# Shaping a nanobody against IcaR

The surface this nanobody covers is mostly helical, with nonpolar side chains set among charged ones. It belongs to IcaR, the biofilm operon icaADBC HTH-type negative transcriptional regulator, here from Flavobacteriaceae. Every structure and effect below is predicted, and none rests on a binding measurement.

Target sequence: MGRKSLKGIRQKEIVEAFYKVARREGLEHASLAKVAGEMGINPSLVSHYFGSKNALIFGLIEFILASYKNFYTLDYGEPEYGSRLRNIIENLFSREWDKLIDDEVFYDCFTLVFRNENIKTAYKELHEHLRKWLTEAIEEAKRKGEVHVDDPESAADLIFILVEGSYYYLSMFDIGDEYFEKQNRYKHAALDILKFNITDTI

Starting nanobody: QVQLQESGGGLVQAGGSLRLSCAASGYSISFYAMGWYRQAPGKEREFVAAIGRLGLTNYADSVKGRFTISRDNAKNTVYLQMNSLKPEDTAVYYCAAGDFMADEMKYWGQGTQVTVSS

Predicted complex (target, then binder):
């Protein structure tokens, strides 16, 4: 039994198993028993950390929110385009999010925003913080002469909506030339909002 | 990124209460699961309590029913209400922040001393 003791099973492993079950069978049909089956463990070990399906759903949403935050705030180290802000924009308009969280699971969980005040508040607070974080990145880029935006907060708000709208709209398209053409167009619109100034980034 | 500063420690008699605070800066704690850990002299750091973004809490068995963790995202602060304190609760208490509950604590405060006298 090696490392399958109660002390060796992490809450994250249980939530990741729940994600797999939800992805495969839909959130409505997922259960503690199915999570235990997915992990090959006794259901009592699952219930030790998550006493109900509702607790597992809350754990899954926390996992999604953490993944979302980490995706936005990635530390790129050395800026590929000579600008931290430019690298952020390139990442936000990429397929890297789709590799982290399957759209079906994401939108299944998002519907709970309409039915649960704690979930609604958590999603709202995350999005408000990410807009503030983006505002601060734009302010820094402006101080460095990389962009010529009059109102960084307004620009961040529009770009954030453009990013979210792009994820939603593009989920309706198959991966291919049309998908990437639209994705690139929306990225370019975000760069236009910023009035990005390549020649001034000495 | 997240910088954490504990306060509220001190000397208290057994049976007494203290409220620890952990003020965060750099990033909003709404992004993080938050926790409290403690380390007594000559012992390993041990888990005390954690609270997720959605309010899910976990407590060490030794503190259940006596300690309450809470968070106030608007004030960017986490609290540990410690009631019915015992001499064995004497330790340096550390605030922590991480991506997921107690499993992934990444950022740590400098600690605050709690001393419970008999």
């Amino acid at each position: 039994m090696g490392r399958k003791s109660l002390k060796g099973i992490r809450q994250k492993e249980i939530v990741e198993a729940f994600y797999k079950v939800a992805r495969r069978e839909g959130l409505e049909h997922a259960s503690l028993a199915k999570v235990a089956g997915e992990m090959g463990i006794n259901p009592s070990l699952v219930s030790h950390y998550f006493g109900s399906k509702n607790a597992l759903i809350f754990g899954l949403i926390e996992f999604i929110l953490a993944s979302y935050k980490n995706f936005y705030t990635l530390d790129y180290g050395e800026p590929e385009y000579g600008s931290r802000l430019r690298n952020i924009i390139e990442n936000l308009f990429s397929r890297e999010w789709d590799k982290l969280i399957d759209d079906e699971v994401f939108y299944d969980c998002f519907t709970l925003v309409f039915r649960n005040e704690n979930i609604k508040t958590a999603y709202k607070e995350l999005h408000e913080h990410l807009r503030k974080w983006l505002t601060e990145a734009i302010e820094e880029a402006k101080r460095k002469g990389e962009v010529h935006v009059d109102d960084p907060e307004s620009a961040a708000d529009l770009i954030f909506i453009l990013v979210e709208g792009s994820y939603y709209y593009l989920s309706m398209f198959d991966i291919g030339d049309e998908y990437f053409e639209k994705q690139n167009r929306y990225k370019h619109a975000a760069l236009d909002i910023l009035k990005f100034n390549i020649t001034d980034t000495i | 990124q997240v910088q954490l500063q504990e306060s509220g420690g001190g000397l208290v008699q057994a049976g007494g209460s203290l409220r620890l605070s952990c003020a965060a800066s750099g990033y909003s704690i709404s992004f993080y699961a938050m926790g409290w850990y403690r380390q007594a002299p000559g012992k390993e750091r041990e888990f005390v309590a954690a609270i997720g973004r959605l309010g899910l809490t976990n407590y060490a068995d030794s503190v259940k029913g006596r300690f309450t963790i809470s968070r106030d995202n608007a004030k960017n602060t986490v609290y540990l209400q410690m009631n019915s304190l015992k001499p064995e609760d004497t330790a340096v208490y550390y605030c922590a922040a991480g991506d997921f509950m107690a499993d992934e604590m990444k950022y740590w405060g400098q600690g605050t001393q709690v001393t419970v006298s008999s």

Numbering runs sequentially along each chain and follows no antibody scheme. At the outset, the binder's CDR1 lies near target K69 and H129, CDR2 near F58 and E62, and CDR3 near Q11 and K12. Each variant carries one substitution and is compared with the reference, the best design so far.

## F31→R

Can the F31→R variant out-bind the reference? No, it is predicted to fall short. In CDR1, F31 rests against target K69, L126 and H129, while the arginine variant has no reliable placement. A positive charge may be unwelcome beside a lysine and a leucine.

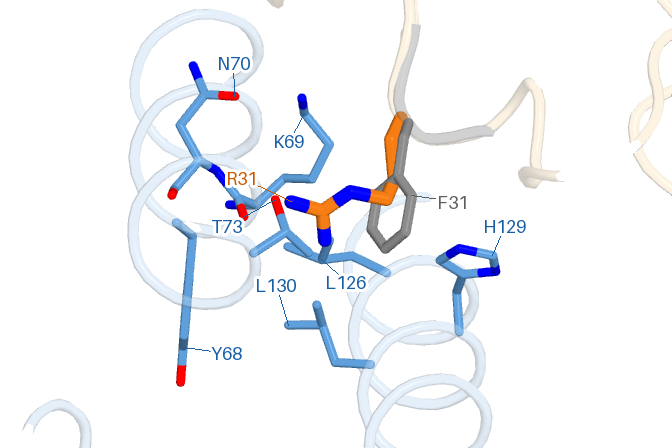
F31→R overlaid on the reference pose near target K69, L126 and H129, with the old side chain gray, the new one orange and target residues blue. Dashes in these pictures mark polar contacts in a single prediction; the text goes by what most predictions agree on, which may be fewer bonds.

## L54→Y

Would the L54→Y variant bind better or worse? Worse, by prediction. This CDR2 leucine nestles among target F58, I61, I119 and A122. With tyrosine the docking becomes uncertain, perhaps because a large, polar-tipped ring fits this greasy patch poorly.

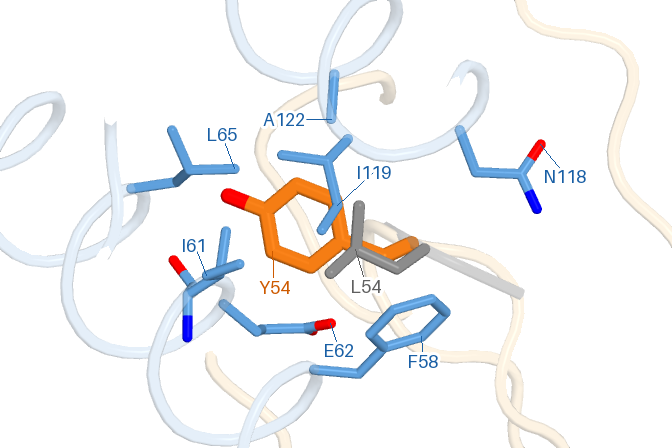
L54→Y overlaid on the reference pose near target F58, I61, I119 and A122.

## D103→Q

Is binding diminished in the D103→Q variant? Yes, the prediction has it diminished. D103 in CDR3 hydrogen-bonds to the backbone of target K12, and no dependable arrangement emerges with glutamine. The longer, neutral side chain may be a poorer partner for this basic stretch.

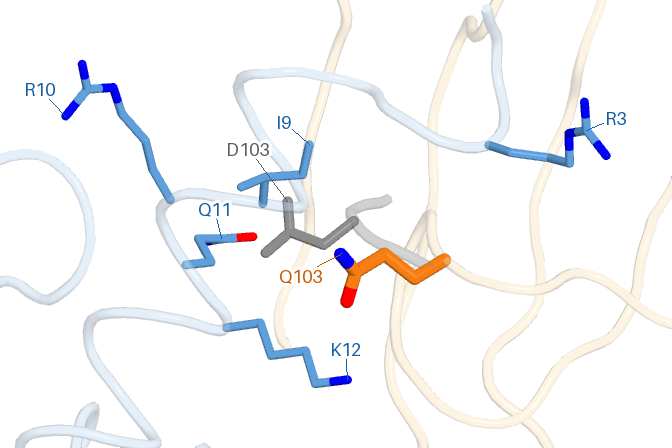
D103→Q beside target R10, Q11 and K12.

## M101→H

Judge the M101→H variant: does binding drop? Yes, it is expected to drop. M101 in CDR3 leans on target Q11, and histidine leaves the complex poorly defined. The site may prefer a less polar side chain.

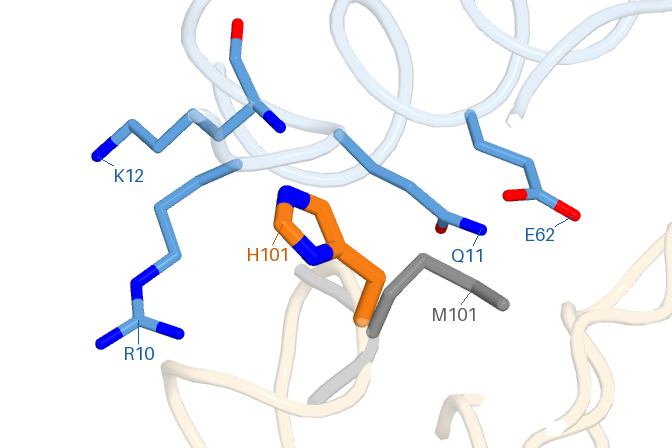
M101→H beside target Q11, K12 and E62.

## G52→L

Can the G52→L variant out-bind the reference? No, its computed binding is weaker. G52 in CDR2 only grazes target E62, and the leucine variant finds no convincing position. There may be little room for a side chain here.

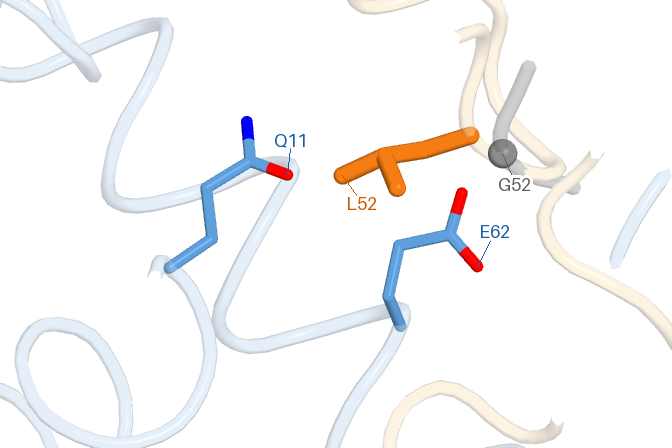
G52→L beside target Q11 and E62.

## L54→S

Would the L54→S variant bind better or worse? It is modelled as worse. Leucine's contacts with target F58, I61, I119 and A122 give way to an uncertain pose. Serine is probably too small and polar to fill the patch, which, taken with tyrosine, suggests that both size and greasiness matter.

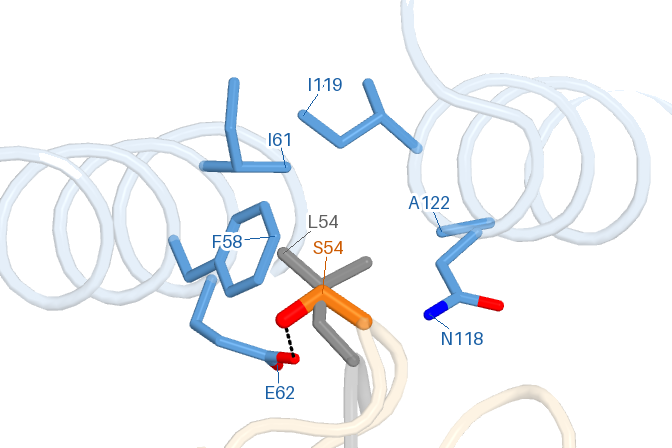
L54→S beside target F58, I61, I119 and A122.

## F31→Y

Is binding diminished in the F31→Y variant? No, predicted binding is about the same. Tyrosine keeps target H129 but exchanges K69 and L126 for E125, while binder F100 loses touch with target Q11. The added hydroxyl brings no evident gain, so the starting design remains the reference.

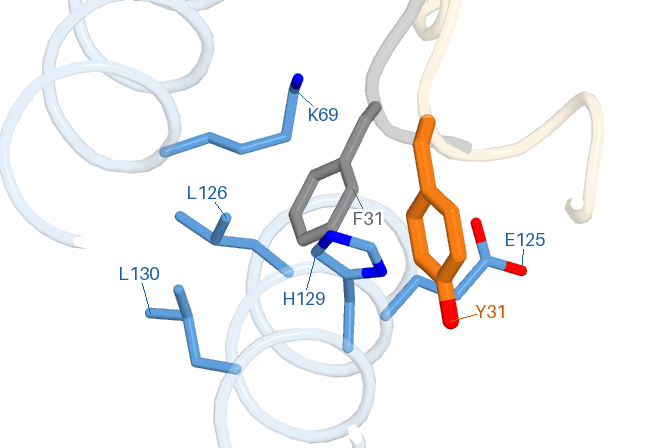
F31→Y beside target K69, E125, L126 and H129.

## F100→H

Judge the F100→H variant: does binding drop? Yes, it drops in the prediction. F100 in CDR3 spreads across target Q11, K12, V15, E62 and F63. With histidine the binder cannot be placed with confidence, plausibly because a smaller, polar ring covers V15 and F63 less well.

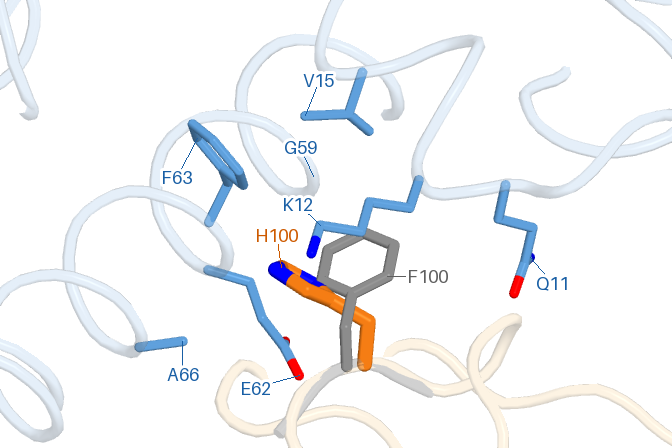
F100→H overlaid on the reference pose near target K12, V15, E62 and F63.

## R53→M

Can the R53→M variant out-bind the reference? Yes, it is predicted to. R53 in CDR2 forms a salt bridge with target E62 and touches L65 and A66. Methionine gives up the bridge and A66, but keeps a backbone hydrogen bond to E62 and still lies against E62 and L65.

The binder also shifts: its S30 gains a hydrogen bond to target E125, while its L54 leaves A122 and its F100 leaves Q11. A nonpolar chain beside L65, or the new seating, may outweigh the lost charge pair. This variant becomes the reference.

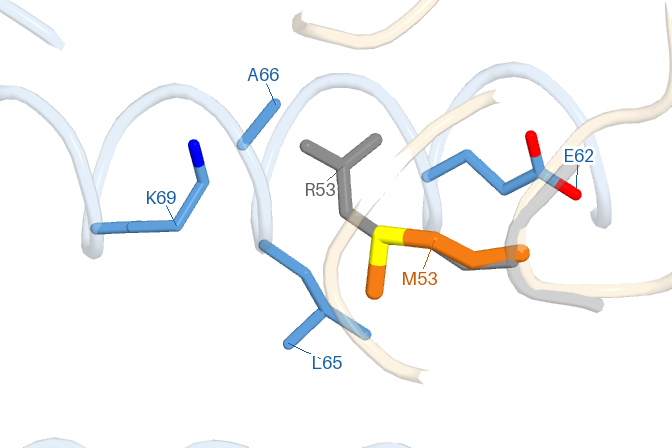
R53→M beside target E62, L65 and A66.

## Y27→W

Would the Y27→W variant bind better or worse? Neither; the predictions are about level. In the reference, Y27 of CDR1 touches and hydrogen-bonds to target H129, whereas tryptophan makes no lasting contact. The contacts do not explain why that loss costs so little. Tyrosine stays.

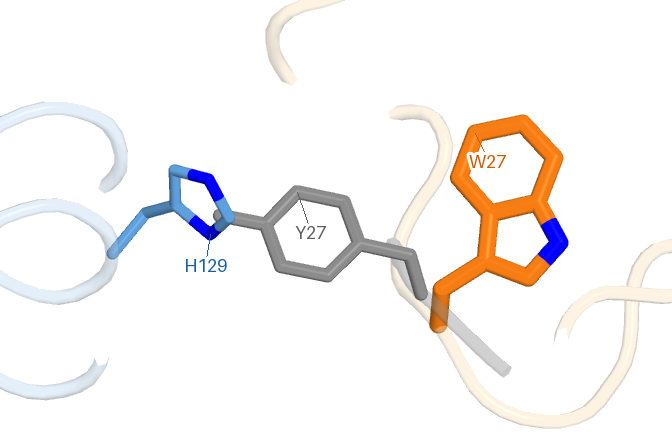
Y27→W beside target H129.

## G52→N

Is binding diminished in the G52→N variant? Yes, computed binding is diminished. Glycine's faint contact with target E62 is replaced by an unsettled pose. Since polar asparagine and nonpolar leucine both do this, space or backbone shape seems more important than polarity.

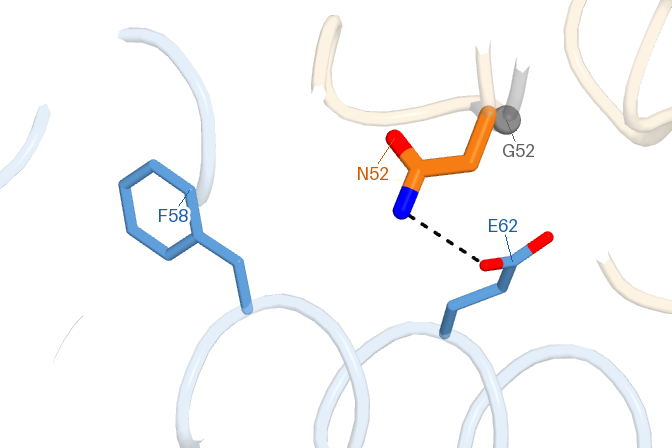
G52→N beside target F58 and E62.

## F31→V

Judge the F31→V variant: does binding drop? No, predicted binding climbs steeply. F31 now touches target K69, E125, L126 and H129, and valine keeps all but E125. Binder Y27 gains a hydrogen bond to target E136, while binder S30 and D99 settle against E125 and N70, respectively. Binder F100 loses target G59.

A compact nonpolar side chain may let its neighbours approach more closely than a ring allows. V31 joins M53 in the reference.

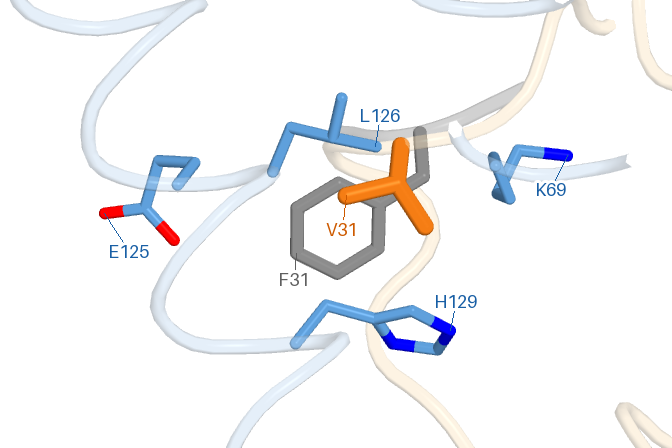
F31→V beside target K69, E125, L126 and H129.

## V31→I

Can the V31→I variant out-bind the reference? No, the predictions tie. Isoleucine keeps target L126 and H129, and meets K69 through a backbone hydrogen bond in place of valine's packing. Binder Y27 loses its bond to target E136, and binder D99 no longer nestles against N70. Either branched side chain seems to suit the site, and valine is retained.

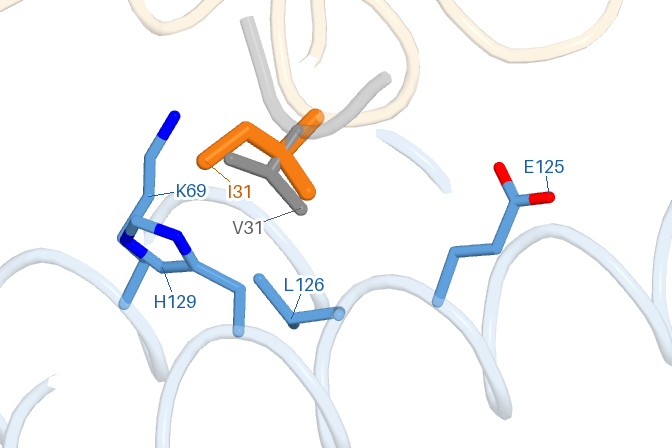
V31→I beside target K69, L126 and H129.

## M101→F

Would the M101→F variant bind better or worse? Better, according to the prediction. Methionine touches only target Q11, but phenylalanine also reaches K12, V15, G59, E62 and F63. Its binder neighbour F100 cedes K12 and V15 and regains Q11. Binder Y32 picks up target K69, and binder D99 shifts its packing from N70 to A66.

Histidine is aromatic too, so the benefit probably comes from a broad nonpolar face rather than from a ring as such. F101 is carried forward.

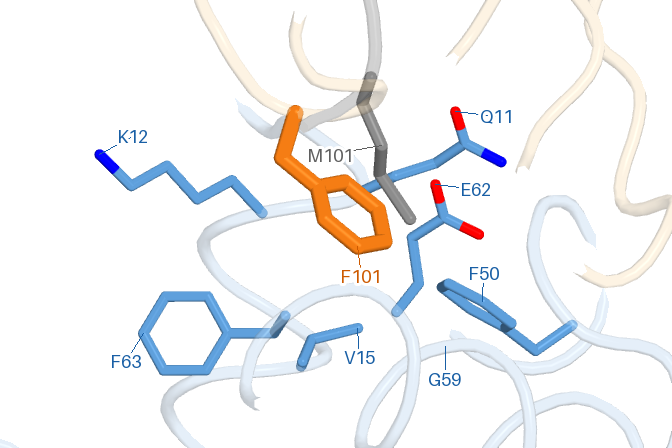
M101→F beside target Q11, K12, V15, E62 and F63.

## G52→H

Is binding diminished in the G52→H variant? Yes, it is predicted to be greatly diminished. Where glycine merely brushes target E62, histidine presses against it and forms a hydrogen bond, but the binder moves. Its L54 gains target E62 and N118, and its F100 trades Q11 for K12. Its Y32 and D99 lose K69 and A66, respectively.

The new bond apparently cannot repay the disturbance, which again suggests a cramped position. Glycine stays.

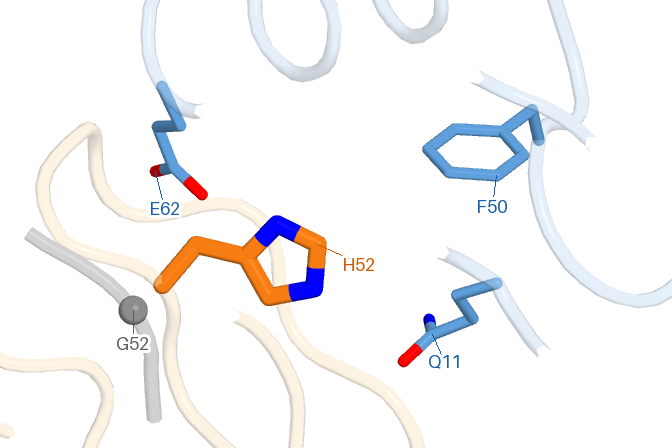
G52→H beside target Q11, F50 and E62.

## The resulting design

The best design combines R53→M, F31→V and M101→F. It is predicted to bind far better than the start, with a confidently modelled interface.

Final nanobody: QVQLQESGGGLVQAGGSLRLSCAASGYSISVYAMGWYRQAPGKEREFVAAIGMLGLTNYADSVKGRFTISRDNAKNTVYLQMNSLKPEDTAVYYCAAGDFFADEMKYWGQGTQVTVSS

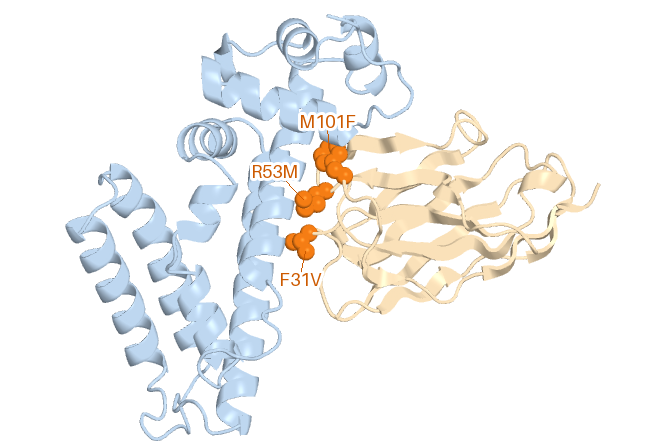
The final complex, with the target pale blue, the binder pale orange and the side chains that differ from the start as orange spheres.

## What this target wants

The predictions favor nonpolar side chains of well-matched size. Binder position 31 suits valine or isoleucine against target L126 and H129. Position 53 favors methionine beside L65, and position 54 leucine against F58 and I61. In CDR3, they favor phenylalanine at both 100 and 101, with the latter covering target V15 and F63.

Polar contacts surround this core. Binder D103 is favored over glutamine and pairs with target R10 in the final model. Binder D99 engages K69 and N70, and binder S30 bonds to E125, though neither was varied. Binder Y27 bonds to E136, but may not be essential.

The predictions argue against arginine at 31, tyrosine or serine at 54, and histidine at 100 or 101. They also favor keeping glycine at 52, where every side chain tried fares worse, even one that adds a hydrogen bond.